Side-chain requirements for a nanobody against bacterial ATP synthase subunit epsilon

A surface that mixes hydrophobic side chains, exposed backbone and charged groups poses a problem of balance: a binder must displace water from the oily parts without stranding the polar ones. The site considered here, on the epsilon subunit of bacterial F0F1 ATP synthase, spreads this mixture over strands, loops and neighboring helix. All structures and outcomes below are computed, and none has been confirmed by experiment.

Target sequence: MQLAIWLPHRLLVKAPCQKVMADSTEGAFTLLPRHIDCVARLVPGILLYLQDGQEHLVAVDEGVLVKCGDEVRVATRQAVLGGDLGELRDRIDREFLARDEWERKVRSAAARLESSLVRRFLEFSKTA

Starting nanobody sequence: QVQLQESGGGLVQAGGSLRLSCAASGTTISGIPMGWYRQAPGKQREWVAGIHFADVTYYADFVKGRFTISRDNAKNTVFLQMNSLKPEDTAVYYCNRIPETDDIDILPWGKGTQVTVSS

This is the structural model for those sequences.
Amino acid sequence: MQLAIWLPHRLLVKAPCQKVMADSTEGAFTLLPRHIDCVARLVPGILLYLQDGQEHLVAVDEGVLVKCGDEVRVATRQAVLGGDLGELRDRIDREFLARDEWERKVRSAAARLESSLVRRFLEFSKTA
Amino acid sequence: QVQLQESGGGLVQAGGSLRLSCAASGTTISGIPMGWYRQAPGKQREWVAGIHFADVTYYADFVKGRFTISRDNAKNTVFLQMNSLKPEDTAVYYCNRIPETDDIDILPWGKGTQVTVSS
Repeated sequence: MQLAIWLPHRLLVKAPCQKVMADSTEGAFTLLPRHIDCVARLVPGILLYLQDGQEHLVAVDEGVLVKCGDEVRVATRQAVLGGDLGELRDRIDREFLARDEWERKVRSAAARLESSLVRRFLEFSKTA
Repeated sequence: QVQLQESGGGLVQAGGSLRLSCAASGTTISGIPMGWYRQAPGKQREWVAGIHFADVTYYADFVKGRFTISRDNAKNTVFLQMNSLKPEDTAVYYCNRIPETDDIDILPWGKGTQVTVSS
């Protein structure tokens, strides 16, 4: 499985991986190579990916994750690489959002993943 | 022999609109992140907008909702609709891919298209 994390103006991460864990509007989730194709709206939080038996942590802002076959692609406004979960959480609190906004956005709204996002995605794919 | 050709620029009064086009040849740009950049005289080229997979779009802060990036994969073309233009938007506008590493993997720059906004 191949992970790519894109910032608006550059690629941040491109790595082979065996697992991706992230936080979505529908709650935390895990992707394995045989997971079905999906689209998820990400909330500010920690993305974890497993590469060569080693866990890697990335603080990510709001974004979109798309799994299509063996590809996992993330688009997010901001992201920071780091080794320490506590340090990354503190950076999320300080750097990405005001505390209240961050808590509001991380708060897993019971809102389901918008089917309109999937429909728009499919519509653009058909016109491509 | 990859070529990017920007067009659609011109002279417009403040508050006016223009639609820029970027046609690619020698490569397919569908499925790769593409961006618009601009360069005013004496300044460095700066990122204006990007369009990523799933039509996820991003804009520089100075855009403030005035511009819209889009693309037509059948035409291998990226667009920038510019509304409410201001004199400070005066620059040559260029398109290119969003790089994976610094500037190493970008495509050859086109000539750009001049946008001039008069007050």

Numbering runs sequentially along each chain rather than by an antibody scheme. Every swap is made in the binder, and each mutant is built on and compared with the current lead, the best design so far.

The predicted effect of Tyr58Gln, in CDR2, on binding is strongly unfavorable. The tyrosine rests against target Pro8, Ala75, Thr76 and Arg77 and hydrogen-bonds to the backbone of Ala75 and Thr76, whereas the mutant cannot be placed reliably. Glutamine can form hydrogen bonds but presumably cannot replace the ring's packing.

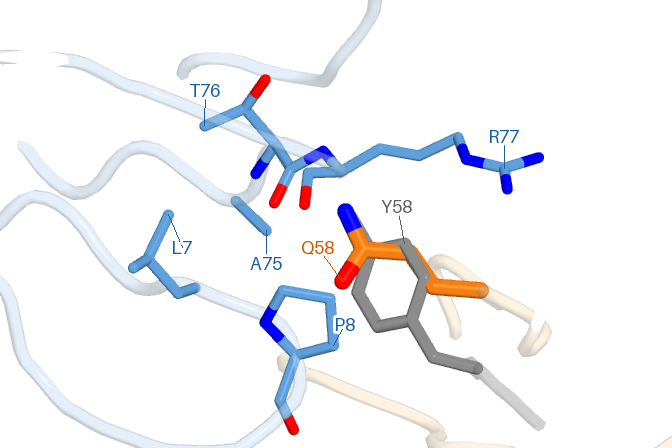
Tyr58Gln, with the old side chain gray, the new one orange, and target Pro8, Ala75, Thr76 and Arg77 blue. Each close-up shows one of several predicted models, with close polar atoms joined by dashes; the text counts only contacts that most of the models share.

Carrying Ala54Trp in CDR2, the nanobody is expected to bind about as well as the current lead. Alanine grazes target Val66, and tryptophan lies against both Val39 and Val66. The added contact brings no evident benefit, and the swap is not kept.

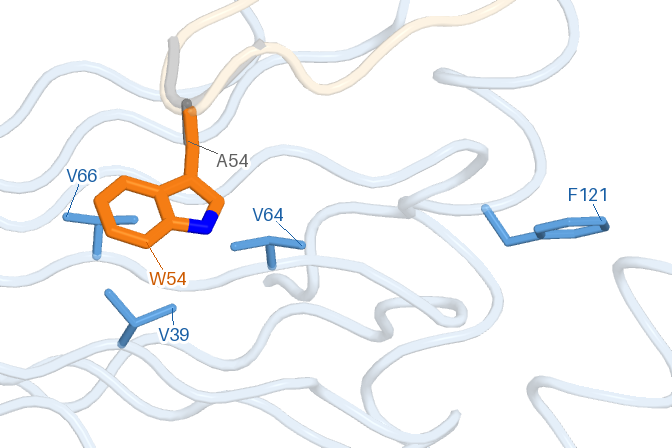
Ala54Trp beside target Val39, Val64, Val66 and Phe121.

The modelled binding outcome for Phe53Leu, also in CDR2, is a large loss. Phenylalanine spans target Trp6, Val66, Arg73, Val74 and Ala75, but no dependable pose emerges with leucine. Hydrophobicity alone seems insufficient on these strands, which may need a broad, flat ring.

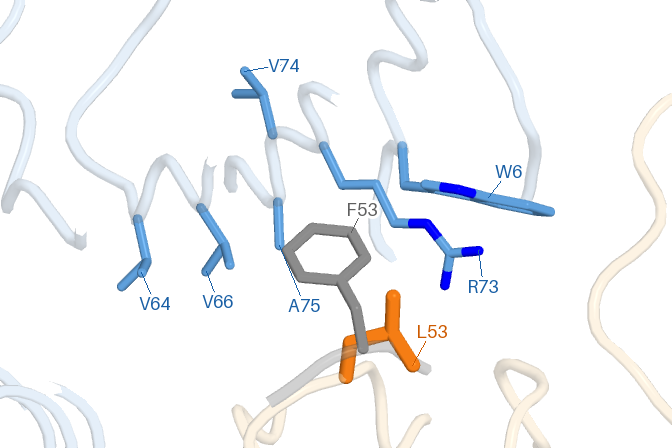
Phe53Leu among target Trp6, Val66, Arg73, Val74 and Ala75.

Ala54Leu with the CDR3 swap Ile98Ser has an unfavorable computed effect on binding. Binder Ile98 covers target Trp6 and His9, which a small, polar serine would probably do poorly. However, the mutant's pose is uncertain, and neither swap is tested alone.

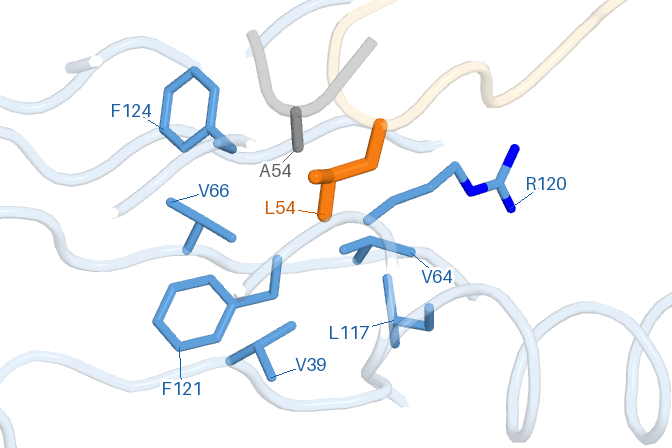
Ala54Leu near target Val39, Val66, Leu117 and Phe121.

With Ala54Leu and the CDR3 swap Glu100Asp, the nanobody is predicted to bind more strongly. Leucine reaches beyond target Val66 to the helical residues Leu117, Arg120 and Phe121. The shorter aspartate stays against target Trp6 and Leu11 but gives up the salt bridge to Lys14, and binder Phe53 leaves target Trp6. The new hydrophobic packing may outweigh these losses, and both swaps enter the current lead.

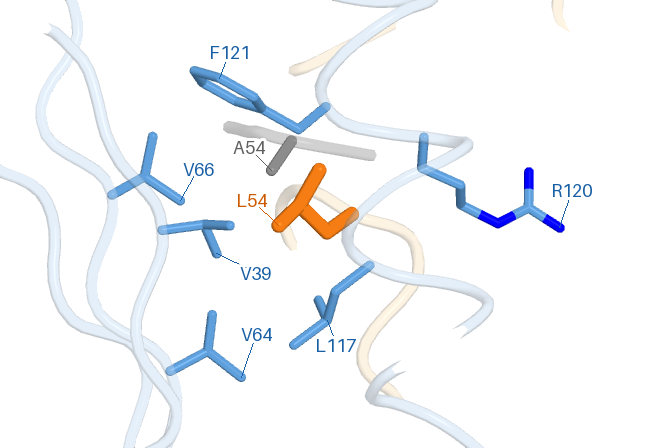
Ala54Leu with target Val66, Leu117, Arg120 and Phe121.

For Phe53Asn, Leu54Gly, Tyr58Arg and Asp100Ala together, the computed outcome is a large loss of binding. No credible pose remains, plausibly because two rings and a leucine that covered the target's strands and helix disappear at once.

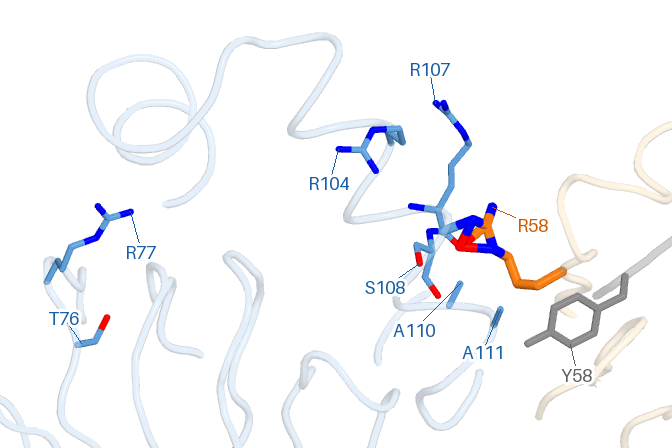
Tyr58Arg with target Thr76, Arg77, Arg104 and Arg107.

The predicted effect of His52Phe, in CDR2, on binding is favorable. Histidine touches target Trp6 and Pro8 and hydrogen-bonds to the Pro8 backbone. Phenylalanine forfeits that bond but keeps the packing and adds target Ala75. Meanwhile, binder framework residue Trp47 bonds to the same backbone, binder Tyr58 regains its bond to target Ala75, and binder Leu54 meets target Val39. A nonpolar ring apparently suits this spot when a neighbor satisfies the backbone, and the swap is carried forward.

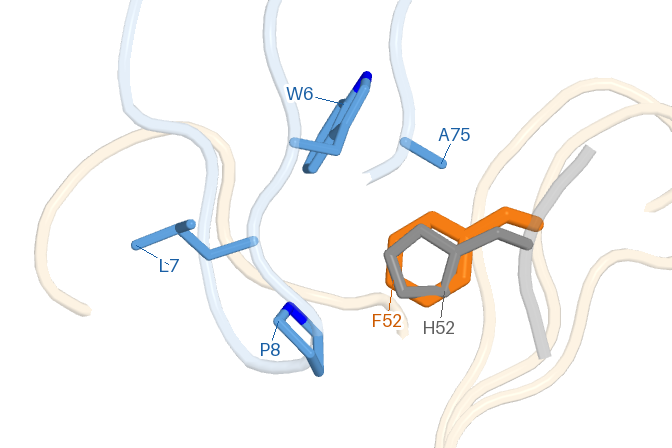
His52Phe beside target Trp6, Leu7, Pro8 and Ala75.

Carrying Gly31Leu in CDR1 with Leu54Phe, Tyr58Pro and Asp100Tyr, the nanobody is expected to bind far more weakly. It adopts a different pose, in which position 54 trades target Val39 and Val66 for a patch including Leu85, Ile92 and Glu114. Binder Pro58 moves to target Val118 and Leu122, binder Tyr100 moves to target Phe121, and binder Leu31 finds no lasting partner. These contacts evidently do not make up for those abandoned.

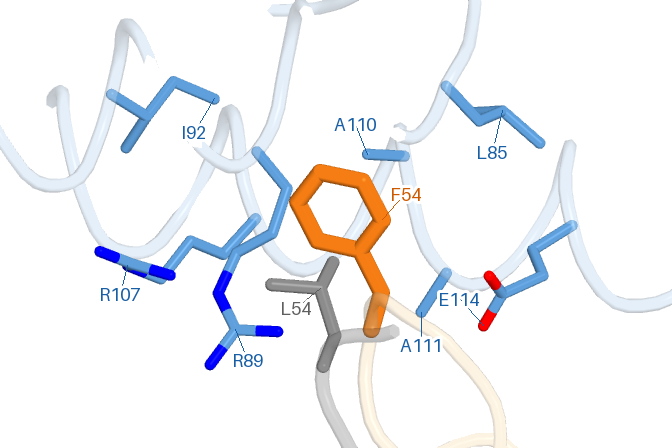
Leu54Phe near target Leu85, Arg89, Ile92 and Glu114, with the old binder laid onto the new pose.

The modelled outcome for Pro33Phe in CDR1 with Leu54Tyr, Tyr58His and Asp100Leu is a large loss of binding. Binder Pro33 and Asp100 both adjoin target Trp6, where extra bulk might crowd, and histidine lacks the reach of tyrosine. Without a trustworthy pose, the causes cannot be separated.

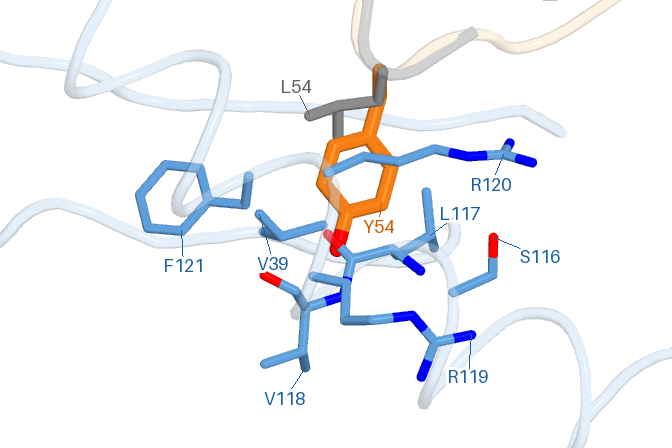
Leu54Tyr, overlaid on the earlier pose, near target Val39, Leu117, Arg120 and Phe121.

The CDR2 pair Tyr58Leu and Tyr59His has a strongly unfavorable predicted effect on binding. The complex becomes ill defined. Binder Tyr59 only brushes target Arg77, so removal of the ring and hydroxyl at position 58 is the likelier cause.

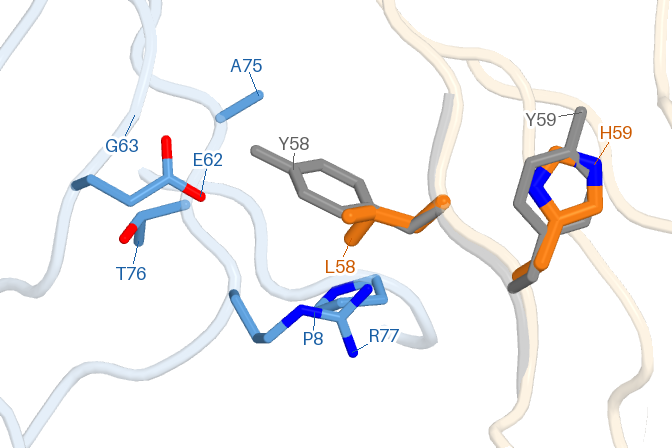
Tyr58Leu and Tyr59His, overlaid on the earlier pose, near target Pro8, Ala75, Thr76 and Arg77.

With Phe53Gly, Asp55Asn, Tyr58Ala and Asp102Glu, computed binding is far weaker. The aspartates, in CDR2 and CDR3 respectively, have no persistent contacts in the current lead, whereas both rings lie on the target's strands. Stripping those rings probably explains why the mutant finds no settled position.

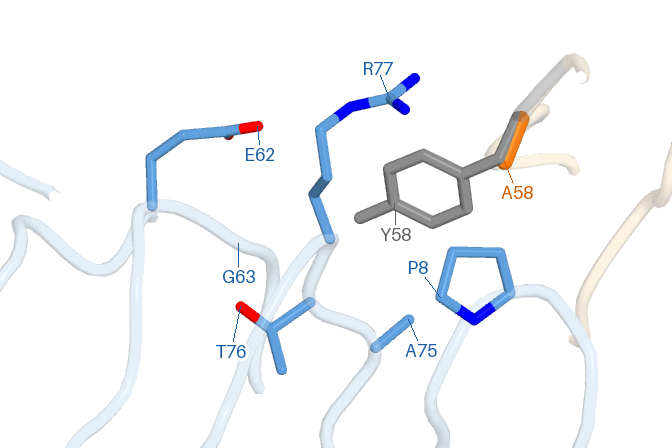
Tyr58Ala, overlaid on the earlier pose, near target Pro8, Ala75, Thr76 and Arg77.

The predicted outcome for Phe52Tyr, Leu54Met, Val56Phe and Pro99Phe is a large loss of binding. In the current lead, CDR2 Val56 sits on target Val64, and CDR3 Pro99 shares a backbone-to-backbone hydrogen bond with target Leu11. Larger side chains could disturb either fit, and tyrosine brings a hydroxyl toward nonpolar target Pro8 and Ala75, but the pose is too uncertain to assign blame.

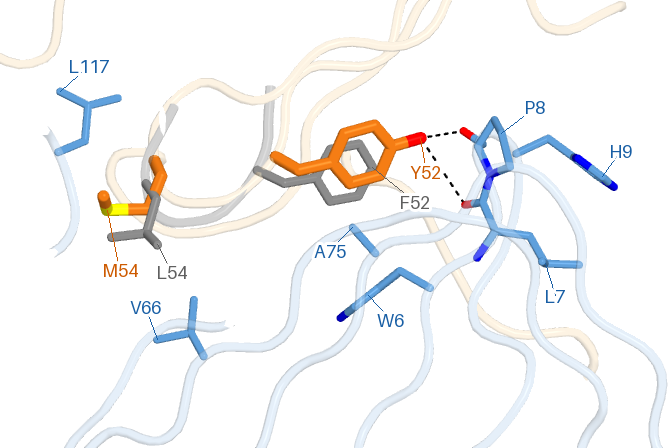
Phe52Tyr and Leu54Met with target Trp6, Pro8, Val66, Ala75 and Leu117.

Ser30Arg and Gly31Asn, both in CDR1, have a favorable modelled effect on binding. Serine has no regular partner and glycine only skims target Arg73, whereas arginine reaches target Thr127 and asparagine lies against Phe124. The longer side chains may help by extending the interface toward the target's C terminus, although binder Leu54 loses target Val39. Both swaps join the current lead.

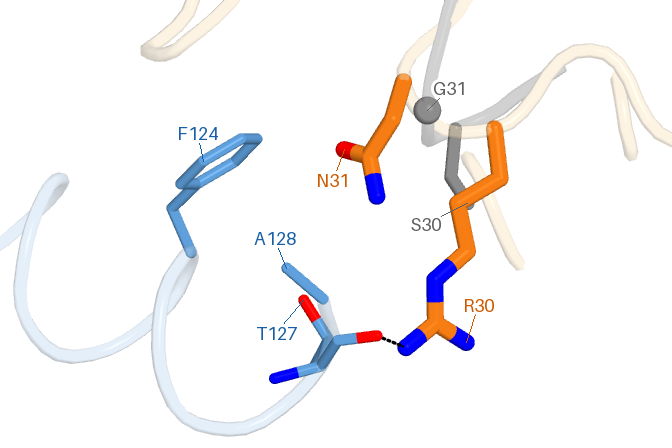
Ser30Arg and Gly31Asn beside target Phe124, Thr127 and Ala128.

Carrying Phe53Leu and Ile98Met, the nanobody is expected to bind far more weakly. In the current lead, Phe53 bridges the target's strands and its helical Phe124, while Ile98 covers target Trp6, His9 and Arg10. The mutant has no reliable pose, as with Phe53Leu alone, so little can be inferred about methionine.

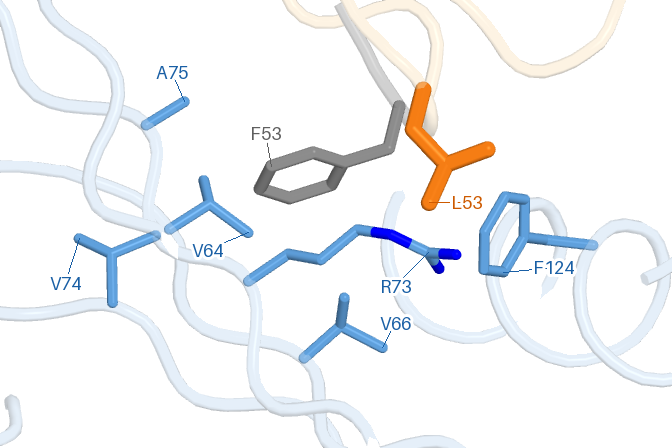
Phe53Leu, overlaid on the earlier pose, among target Val64, Val66, Arg73, Ala75 and Phe124.

The computed binding outcome for Tyr58Thr is a large loss. No convincing complex forms. Threonine retains a hydroxyl but is probably too short to reach the backbone of target Ala75 and Thr76, and it offers no ring to Pro8.

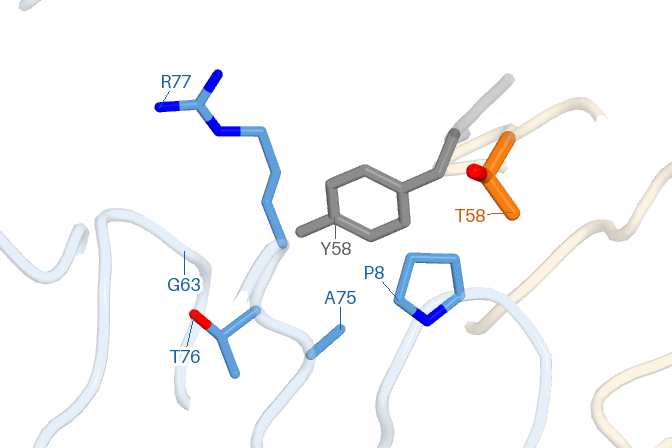
Tyr58Thr beside target Pro8, Ala75, Thr76 and Arg77.

The predicted effect of Arg30Ser, Tyr59Ser, Asp100Glu and Ile106Ser on binding is favorable. Glutamate keeps target Leu11, loses Trp6 and restores the salt bridge to Lys14. Binder Ser30 relinquishes target Thr127, binder Ser59 grazes target Arg77, and position 106 in CDR3 has no consistent contact before or after. The salt bridge is a plausible contributor, though no swap is isolated, and all four are kept.

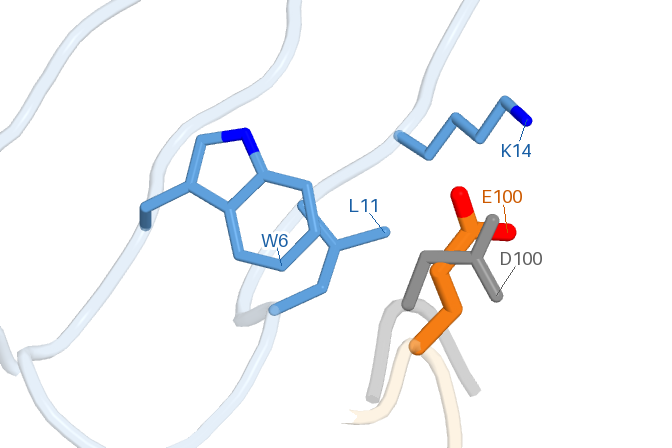
Asp100Glu with target Trp6, Leu11 and Lys14.

This mutant is the best design overall, with a confidently modelled interface and far better predicted binding than the start. It carries Gly31Asn, His52Phe, Ala54Leu, Tyr59Ser and Ile106Ser, with positions 30 and 100 back at their original residues.

Final nanobody sequence: QVQLQESGGGLVQAGGSLRLSCAASGTTISNIPMGWYRQAPGKQREWVAGIFFLDVTYSADFVKGRFTISRDNAKNTVFLQMNSLKPEDTAVYYCNRIPETDDIDSLPWGKGTQVTVSS

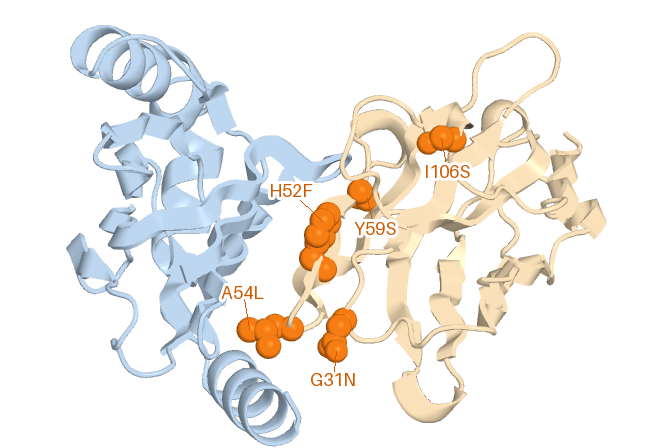
The final complex, with the target pale blue, the binder pale orange and side chains that differ from the start as orange spheres.

The predictions favor a binder built around three CDR2 rings: Phe52 against target Trp6, Pro8 and Ala75, Phe53 across the valine-rich strands, and Tyr58 hydrogen-bonded to the target backbone at Ala75 and Thr76. Binder Trp47 supports them by bonding to the backbone of target Pro8. Leucine at position 54 extends the packing to the target's helix, although it is never tested alone, while tryptophan there offers no advantage over alanine.

In CDR3, the favored design keeps hydrophobic Ile98 over target Trp6 and His9, pairs the Pro99 backbone with target Leu11, and sets acidic Glu100 and Asp102 opposite target Lys14 and Arg10. Either acid at position 100 appears in an improved mutant, so that salt bridge is not shown to be essential. The predictions argue most clearly against replacing binder Phe53 or Tyr58 with smaller, nonaromatic side chains, even ones that preserve hydrophobicity or a hydroxyl.